The residue to notice first on this target is a histidine in a surface loop. It is polar, part aromatic, and able to hydrogen-bond as well as to stack, so it asks more of a binder than a plain greasy patch would. The target is a RelE/ParE family toxin from a Caldilineaceae bacterium, the toxin half of a bacterial toxin-antitoxin pair, and the binder is a nanobody. No one has put these proteins in a tube for this account: the structures and the outcomes alike are computed, not measured.

Target sequence: MFRLAWSKEVLNYLKDNQGLINQLELAFADLRQSSSGLPPYGIVDEGIGADHYIWRIHGHAILIRKGVDHGHPKLWSEAIKPIAPDFFE

Starting nanobody sequence: EVKLVESGGGLVQPGGSLRLSCAASGSGSNLNDMGWYRQTPGKQRDLVADITIKGHPYYGDSVKGRFTISRDNTKNTVYLQMNSLKPEDTAVYYCYGYRKRGRDYWGQGTQVTVSS

In silico complex, binder last:
């Protein structure tokens, strides 16, 4: 099971959106239990680097770093932003 | 390609209810996440609700407690039960969904009008 860290930027973004916090906690619980350290659902974009991916979930893009910290598997939530949908008109 | 088709929109009085449906069809129509955005004229699309393939829902603050999203994975269909409708809920509602590897799919929209 992966340990998880949240950057200050992610925590600050989330502090005013308790509904999102609640759902992201459920989603990260599933992520931490994954064997690969990759999400079981949502969209995963692995093309941004060897140890990073972007997880798109609940209208947000989350930058995740996967690695090892003091010999233990760890995931870092480094950034989060809302996804702006394309306008059509 | 995946096609999303909405149904269930219409005109209702304040306090009324509507149920929207969105069926995904076509090759690869088993989408990971599905949900609803809405748009009023001159504004950006707002996330109304979405639901993961594991059934974990998320709601925008303005609809939480009034709307319920659900999905039937055997039919590749997402539902939005809208209760206690307000005039502020008047919008075009767009079904959306996406596959694990990065393409968004959008329906053509269904009008919901809440007016006396």
């Amino acid at each position: 099971m992966f340990r998880l860290a949240w950057s200050k930027e992610v925590l600050n973004y989330l502090k005013d959106n308790q509904g999102l916090i609640n759902q992201l906690e459920l989603a990260f619980a599933d992520l931490r239990q994954s064997s690969s350290g990759l999400p079981p659902y949502g969209i995963v974009d692995e093309g941004i680097g060897a140890d990073h991916y972007i997880w798109r979930i609940h209208g947000h893009a989350i930058l995740i770093r996967k690695g090892v910290d003091h010999g233990h598997p760890k995931l870092w939530s480094e950034a989060i932003k809302p996804i702006a949908p394309d306008f059509f008109e | 390609e995946v096609k999303l088709v909405e149904s269930g929109g219409g005109l209702v009085q304040p306090g009324g209810s509507l149920r929207l449906s969105c069926a995904a069809s076509g090759s690869g129509s088993n989408l990971n996440d599905m949900g609803w955005y809405r748009q009023t004229p001159g504004k950006q699309r707002d996330l109304v609700a979405d639901i993961t393939i594991k059934g974990h829902p998320y709601y925008g603050d303005s609809v939480k407690g009034r709307f319920t999203i659900s999905r039937d994975n055997t039919k590749n269909t997402v539902y939005l039960q809208m209760n206690s409708l307000k005039p502020e809920d008047t919008a075009v509602y767009y079904c959306y969904g996406y596959r694990k590897r990065g393409r968004d799919y959008w329906g053509q929209g269904t009008q919901v009008t809440v007016s006396s």

Residues are counted straight along each chain, so the nanobody numbers are not those of an antibody numbering scheme.

That histidine is the target's His58. Around it the site offers several kinds of surface. Helical residues include Leu20, Gln23, Leu26 and the acidic Asp30, and another helical stretch brings Phe87 and Phe88. Strands supply Ile43, Val44 and the basic Arg56, while loops supply Pro40 and Tyr41.

In the starting model, the binder's Asp50 and Tyr58, both in CDR2, met His58. Lys54 paired with the target's Asp30, and Thr52 rested against Tyr41. In CDR3, Asp104 formed a salt bridge with Arg56 and Tyr98 touched Gly42 and Ile43. Asn32 in CDR1 hydrogen-bonded to the backbone of Gly42. The framework residues Tyr37, Arg45 and Trp106 leaned on Pro85. This was the first working design.

## Design 1: Tyr58→Phe

Changing Tyr58 to Phe left predicted binding about the same, so the working design kept its tyrosine. Tyr58 sits in CDR2, where it hydrogen-bonded to the target's Asn17 and lay against Gly19, Leu20, Gln23 and His58. Phe58 kept Leu20, Gln23 and His58 but lost the other two residues. The ring probably matters more here than the hydroxyl, since removing the hydroxyl cost so little.

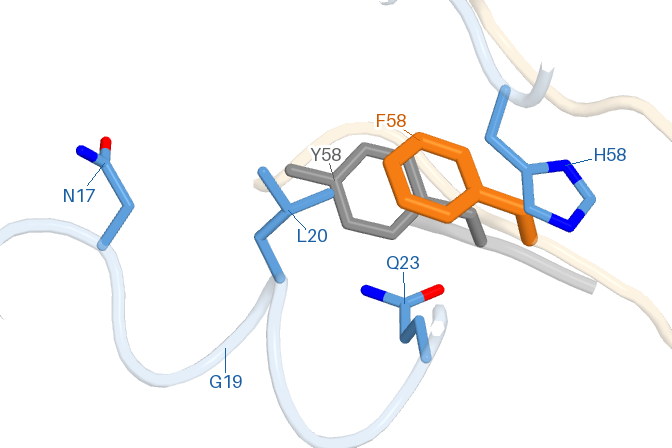
Close-up of Tyr58→Phe, with the old side chain in gray, the new one in orange and the target's Asn17, Gly19, Leu20, Gln23 and His58 in blue. Dashes in these pictures mark polar contacts in a single prediction; a bond that most other predictions lack is treated as absent in the text.

## Design 2: Asp104→Ile

Changing Asp104 to Ile gave stronger predicted binding, and Ile104 entered the working design. In CDR3, Asp104 had held a salt bridge with the target's Arg56. Ile104 gave that up and settled against Phe87 and Phe88 instead. A likely reason is that a hydrophobic side chain suits those two phenylalanines better than a charged one.

Neighboring contacts shifted too. Asp33 gained a hydrogen bond to the backbone of the target's Gly42, Tyr37 moved from Pro85 to Phe88, and Gln44 took up Pro85 as Trp106 let go of it.

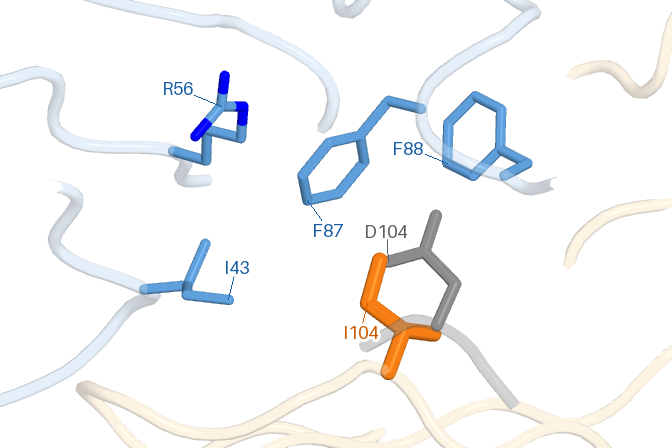
Close-up of Asp104→Ile with the target's Ile43, Arg56, Phe87 and Phe88.

## Design 3: Tyr58→Phe

Tyr58→Phe, now made alongside Ile104, again left predicted binding essentially unchanged, and the working design stayed as it was. The ring kept Leu20, Gln23 and His58, and lost Gly19 and the hydrogen bond to Asn17, as before. Elsewhere the exchange was mixed: the backbone of the binder's Tyr59 gained a hydrogen bond to Gln23, while Asp50 lost one to the backbone of His58. The same change gave the same result in two backgrounds, which fits the idea that an aromatic ring is the main thing this spot needs.

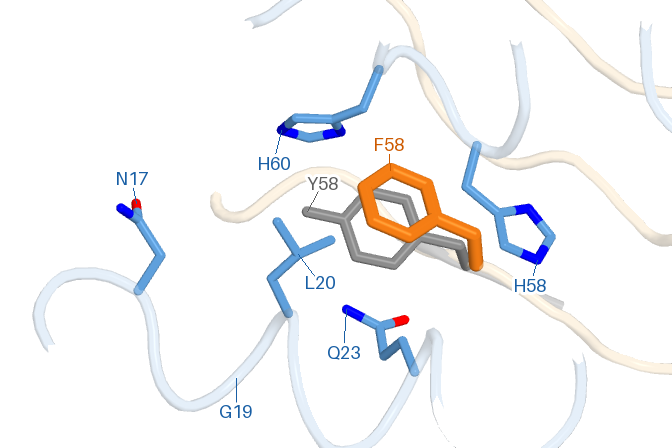
Close-up of Tyr58→Phe in the design carrying Ile104, with the target's Asn17, Gly19, Leu20, Gln23, His58 and His60.

## Design 4: Asp33→His / Pro57→Ser

Asp33→His together with Pro57→Ser made a far poorer predicted binder, and neither change was kept. Asp33, in CDR1, had been hydrogen-bonded to the backbone of the target's Gly42. Pro57, in CDR2, only grazed Gln23 and His58. With both replaced, the model no longer settled on a reliable placement of the binder, so there are no new contacts to compare. The loss of Asp33's hydrogen bond may have contributed, but the pair was never split, and Pro57→Ser could equally be to blame.

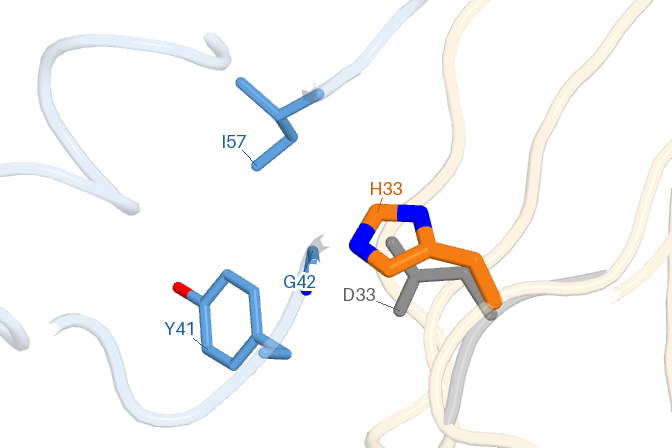
Close-up of Asp33→His, laid onto the earlier design's pose, with the target's Tyr41, Gly42 and Ile57.

## Design 5: Asp50→Thr / His56→Phe

With Asp50→Thr and His56→Phe, predicted binding was far weaker, so the working design was unchanged. Asp50 had been one of the busiest residues in CDR2, hydrogen-bonding to both the side chain and the backbone of the target's His58 and resting against it. His56 lay against Leu26. The double variant had no trustworthy pose. Threonine is polar but uncharged, so losing the negative charge beside His58 is a plausible cause, though the contacts cannot separate it from the change at His56.

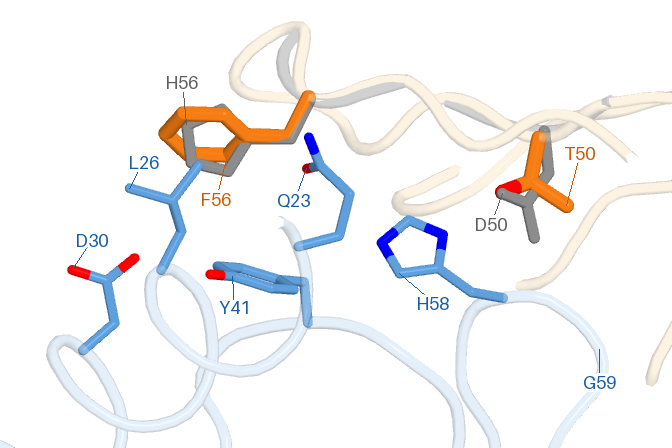
Close-up of His56→Phe and Asp50→Thr, laid onto the earlier design's pose, with the target's Gln23, Leu26, Asp30, Tyr41, His58 and Gly59.

## Design 6: Lys100→Leu

Lys100→Leu brought no real difference in predicted binding, and Lys100 stayed. This CDR3 residue touched the target's Pro40 and Val44, and its backbone hydrogen-bonded to the backbone of Val44. Leu100 kept Val44 and the backbone bond but traded Pro40 for Tyr41. Lysine's charge had no partner on the target here, which may be why losing it mattered little.

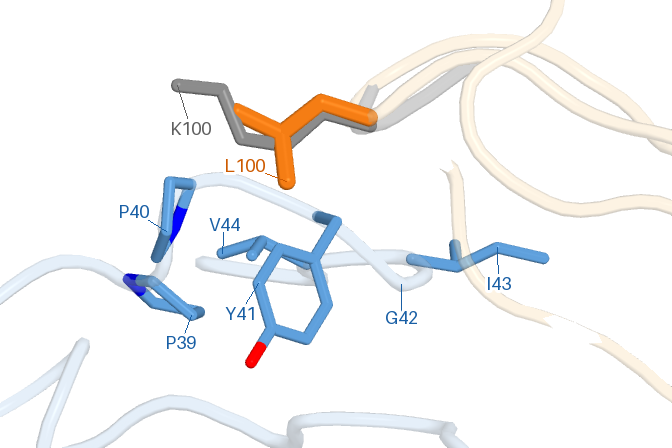
Close-up of Lys100→Leu with the target's Pro39, Pro40, Tyr41, Gly42, Ile43 and Val44.

## Design 7: Arg101→Gly

Replacing Arg101 with Gly produced a better predicted binder, and Gly101 joined Ile104 in the working design. On paper the change only removed things. Arg101, in CDR3, had formed a salt bridge with the target's Glu46, and glycine made no steady contact in its place. The backbone bond between Lys100 and Val44 also disappeared. The contacts do not explain the gain. One possible reading is that glycine, with no side chain, let the loop adopt a shape that suited the rest of the interface.

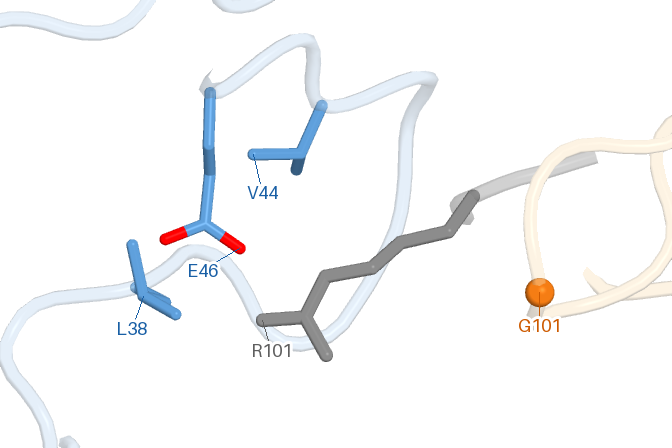
Close-up of Arg101→Gly with the target's Leu38, Val44 and Glu46.

## Design 8: Asn32→Val / Ile53→Arg

Asn32→Val combined with Ile53→Arg gave weaker predicted binding, and both were dropped. Neither original residue was doing much: Asn32 lightly brushed Pro40 and Tyr41, and Ile53 lightly brushed Tyr41. The replacements looked busier, with Val32 against Tyr41 and the Arg53 side chain hydrogen-bonded to the backbone of Pro40. Ile104 also reached Phe88. The design was poorer despite those additions, and the contacts do not show why or which change was responsible.

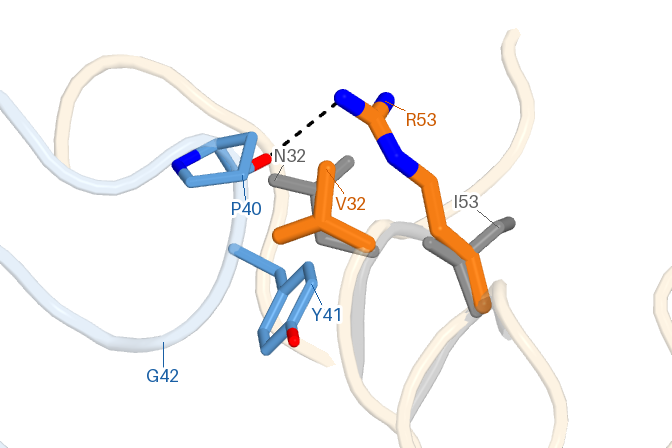
Close-up of Asn32→Val and Ile53→Arg with the target's Pro40, Tyr41 and Gly42.

## Design 9: Thr52→Glu / Tyr58→Phe

Thr52→Glu with Tyr58→Phe was a far poorer predicted binder, and the working design did not move. Thr52 had rested against the target's Tyr41, while Tyr58 held Asn17, Gly19, Leu20 and His58. The variant had no dependable pose. Tyr58→Phe had been neutral twice by itself, so suspicion falls on Glu52, perhaps because a charged side chain sits poorly against Tyr41. That remains an inference, because Thr52→Glu was not tried alone.

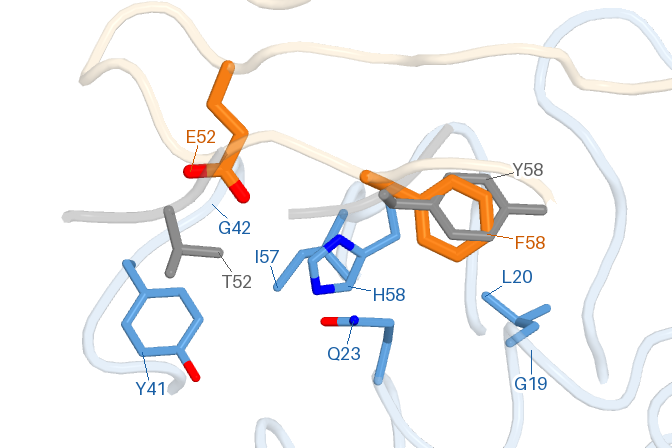
Close-up of Tyr58→Phe and Thr52→Glu with the target's Gly19, Leu20, Gln23, Tyr41, Gly42, Ile57 and His58.

## Design 10: Lys100→Arg

Lys100→Arg left predicted binding level with the working design, which kept its lysine. Since Arg101→Gly, Lys100 had made no steady contact with the target. Arg100 did find one, lying against Pro40 and hydrogen-bonding to its backbone through the side chain. The extra contact bought no predicted advantage, so this position seems to have little influence whether its side chain is charged or, as with leucine, greasy.

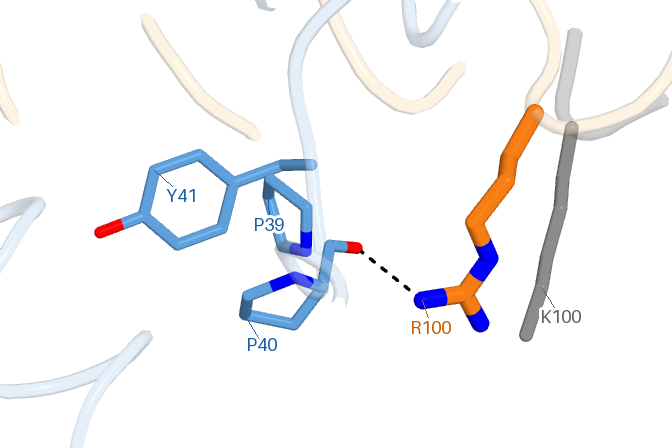
Close-up of Lys100→Arg with the target's Pro39, Pro40 and Tyr41.

## Design 11: Ile104→Met

With Ile104→Met, predicted binding was again much the same, and Ile104 remained. Ile104 was by now lying against Ile43 and Phe87. Met104 kept both and added Phe88, while Asn32 picked up Tyr41. Both side chains are hydrophobic, which probably accounts for the similar result.

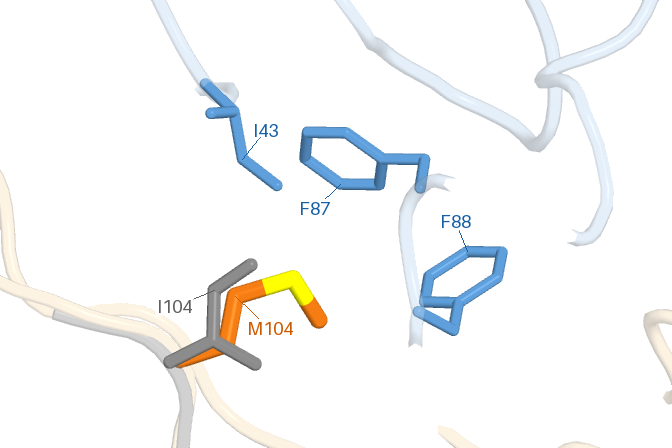
Close-up of Ile104→Met with the target's Ile43, Phe87 and Phe88.

## Design 12: Asp50→Tyr / Pro57→Glu

Asp50→Tyr plus Pro57→Glu weakened predicted binding severely, and neither was carried forward. Asp50 still made its two hydrogen bonds to His58, one to the side chain and one to the backbone, and Pro57 still only grazed Gln23 and His58. No reliable pose survived the double change. Like threonine, tyrosine lacks aspartate's charge, so the result fits a need for an acid beside His58. It does not prove one, because Pro57 changed as well.

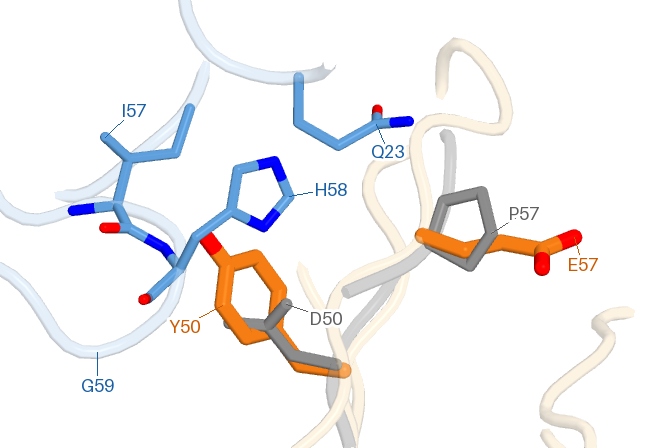
Close-up of Asp50→Tyr and Pro57→Glu, laid onto the earlier design's pose, with the target's Gln23, Ile57, His58 and Gly59.

## Design 13: Asp33→Glu / Thr52→Gly

Asp33→Glu and Thr52→Gly together made a far poorer predicted binder, leaving the working design in place. Asp33 had been bonded to the backbone of Gly42, and Thr52 had rested against Tyr41. Once more the model found no pose to trust. Glycine has no side chain to place against Tyr41, which may be part of the trouble, but the share belonging to Glu33 is unknown.

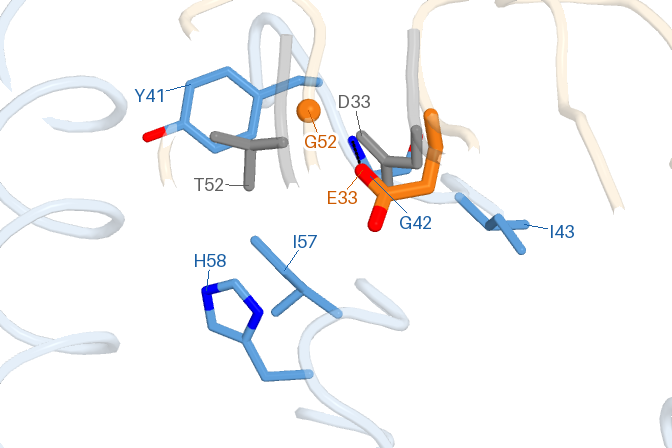
Close-up of Asp33→Glu and Thr52→Gly with the target's Tyr41, Gly42, Ile43, Ile57 and His58.

## Design 14: Asp33→Leu / Ile104→Val

Asp33→Leu with Ile104→Val gave stronger predicted binding, and both entered the working design beside Gly101. Leu33 gave up the aspartate's hydrogen bond to the backbone of Gly42 and lay against that glycine instead. Asn32 took over a hydrogen bond to the same backbone and also reached Tyr41. Val104, smaller than isoleucine, kept only a light touch on Ile43. The gain may come from swapping a charge for a hydrophobic side chain at position 33, but the two changes were not separated.

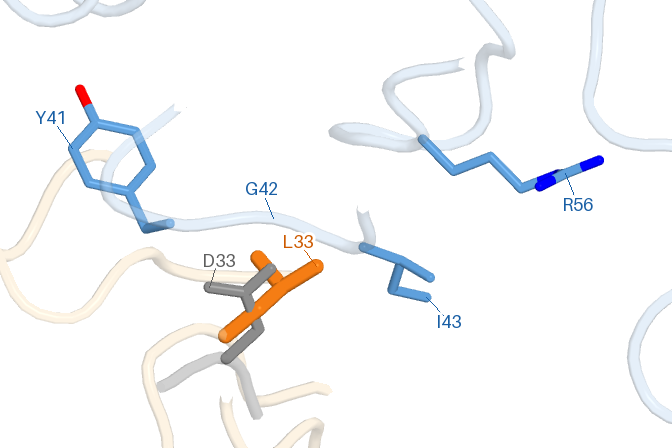
Close-up of Asp33→Leu with the target's Tyr41, Gly42, Ile43 and Arg56.

## Design 15: Tyr58→Phe / Tyr98→Pro

Tyr58→Phe and Tyr98→Pro together made a better predicted binder, and both were adopted. Phe58 touched Leu20, Gln23 and His58 without the bond to Asn17. In CDR3, Pro98 met the same Gly42 and Ile43 that Tyr98 had. Asn32 gained a hydrogen bond to the backbone of Pro40, and the backbones of Gly102 and the target's Val44 became bonded. Against that, Asp50 lost its bond to the backbone of His58, and Lys54 lost Tyr41.

Because Tyr58→Phe had been neutral alone, Pro98 is the likelier source of the gain. Proline's rigidity may have helped the loop, but Tyr98→Pro was never tested singly.

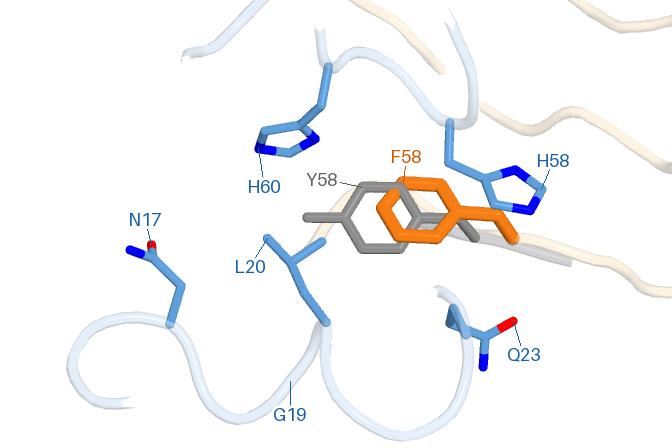
Close-up of Tyr58→Phe in the design that also carries Tyr98→Pro, with the target's Asn17, Gly19, Leu20, Gln23, His58 and His60.

## Design 16: Leu33→Phe / Phe58→Tyr

Leu33→Phe with Phe58→Tyr raised predicted binding again, and both were taken into the working design. Phe33 lay against Gly42 and Ile57, just as Leu33 had. Tyr58, back to its original identity, touched Leu20 and His58 but did not recover the bond to Asn17. Asp50 regained its hydrogen bond to the backbone of His58, and Tyr96 reached Ile43, while Leu47 lost His58 and Pro98 lost Gly42. The larger aromatic ring at position 33 may cover its neighbors better, though the pair leaves the credit unassigned.

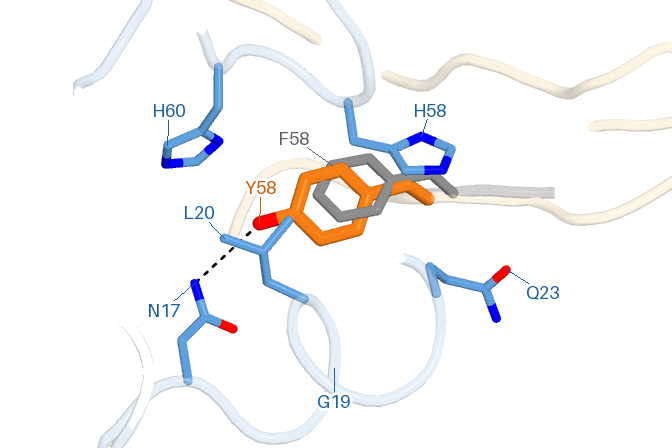
Close-up of Phe58→Tyr with the target's Asn17, Gly19, Leu20, Gln23, His58 and His60.

## The best design

The last working design was the best overall, and a far better predicted binder than the starting nanobody. It differs from the start at four positions: Asp33→Phe, Tyr98→Pro, Arg101→Gly and Asp104→Val.

Final nanobody sequence: EVKLVESGGGLVQPGGSLRLSCAASGSGSNLNFMGWYRQTPGKQRDLVADITIKGHPYYGDSVKGRFTISRDNTKNTVYLQMNSLKPEDTAVYYCYGPRKGGRVYWGQGTQVTVSS

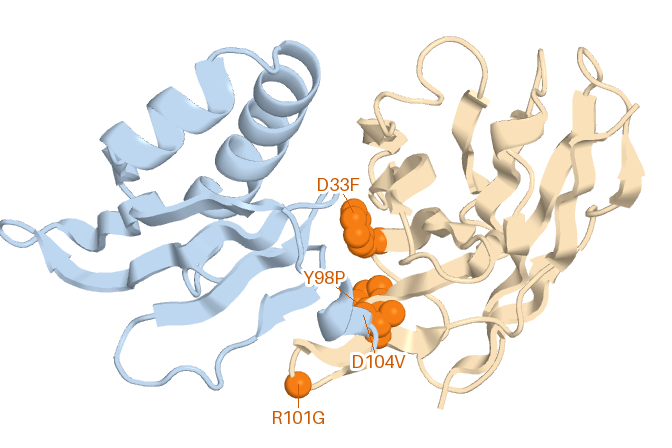
The whole final complex, with the target in pale blue, the binder in pale orange and the side chains that differ from the start as orange spheres.

## What this target wants from a binder

The predictions favor a mostly hydrophobic contact with a few well-placed polar groups. Position 104, facing Ile43 and the Phe87 and Phe88 pair, favored a hydrophobic side chain. Isoleucine alone beat aspartate, methionine matched isoleucine, and valine appeared in a stronger pair. Position 33, near Gly42 and Ile57, seemed to favor leucine or phenylalanine over aspartate, while histidine and glutamate appeared only in failed pairs. Position 58 favored an aromatic ring against Leu20 and His58, with or without the hydroxyl.

The polar needs center on His58 and Asp30. Aspartate at position 50 is best left alone, since both pairs that replaced it fared far worse. Lys54 kept its salt bridge with Asp30 in the final model, although it was never varied. Threonine at position 52, against Tyr41, also looks worth keeping: glutamate and glycine both came in pairs that failed badly. Pro57 deserves the same caution, for the same reason.

In CDR3, glycine at 101 was favored over arginine despite the lost salt bridge, and proline at 98 probably helped. Position 100 tolerated lysine, leucine or arginine alike. The broader caution is that adding a contact did not reliably improve a design, and a salt bridge was twice given up for a predicted gain.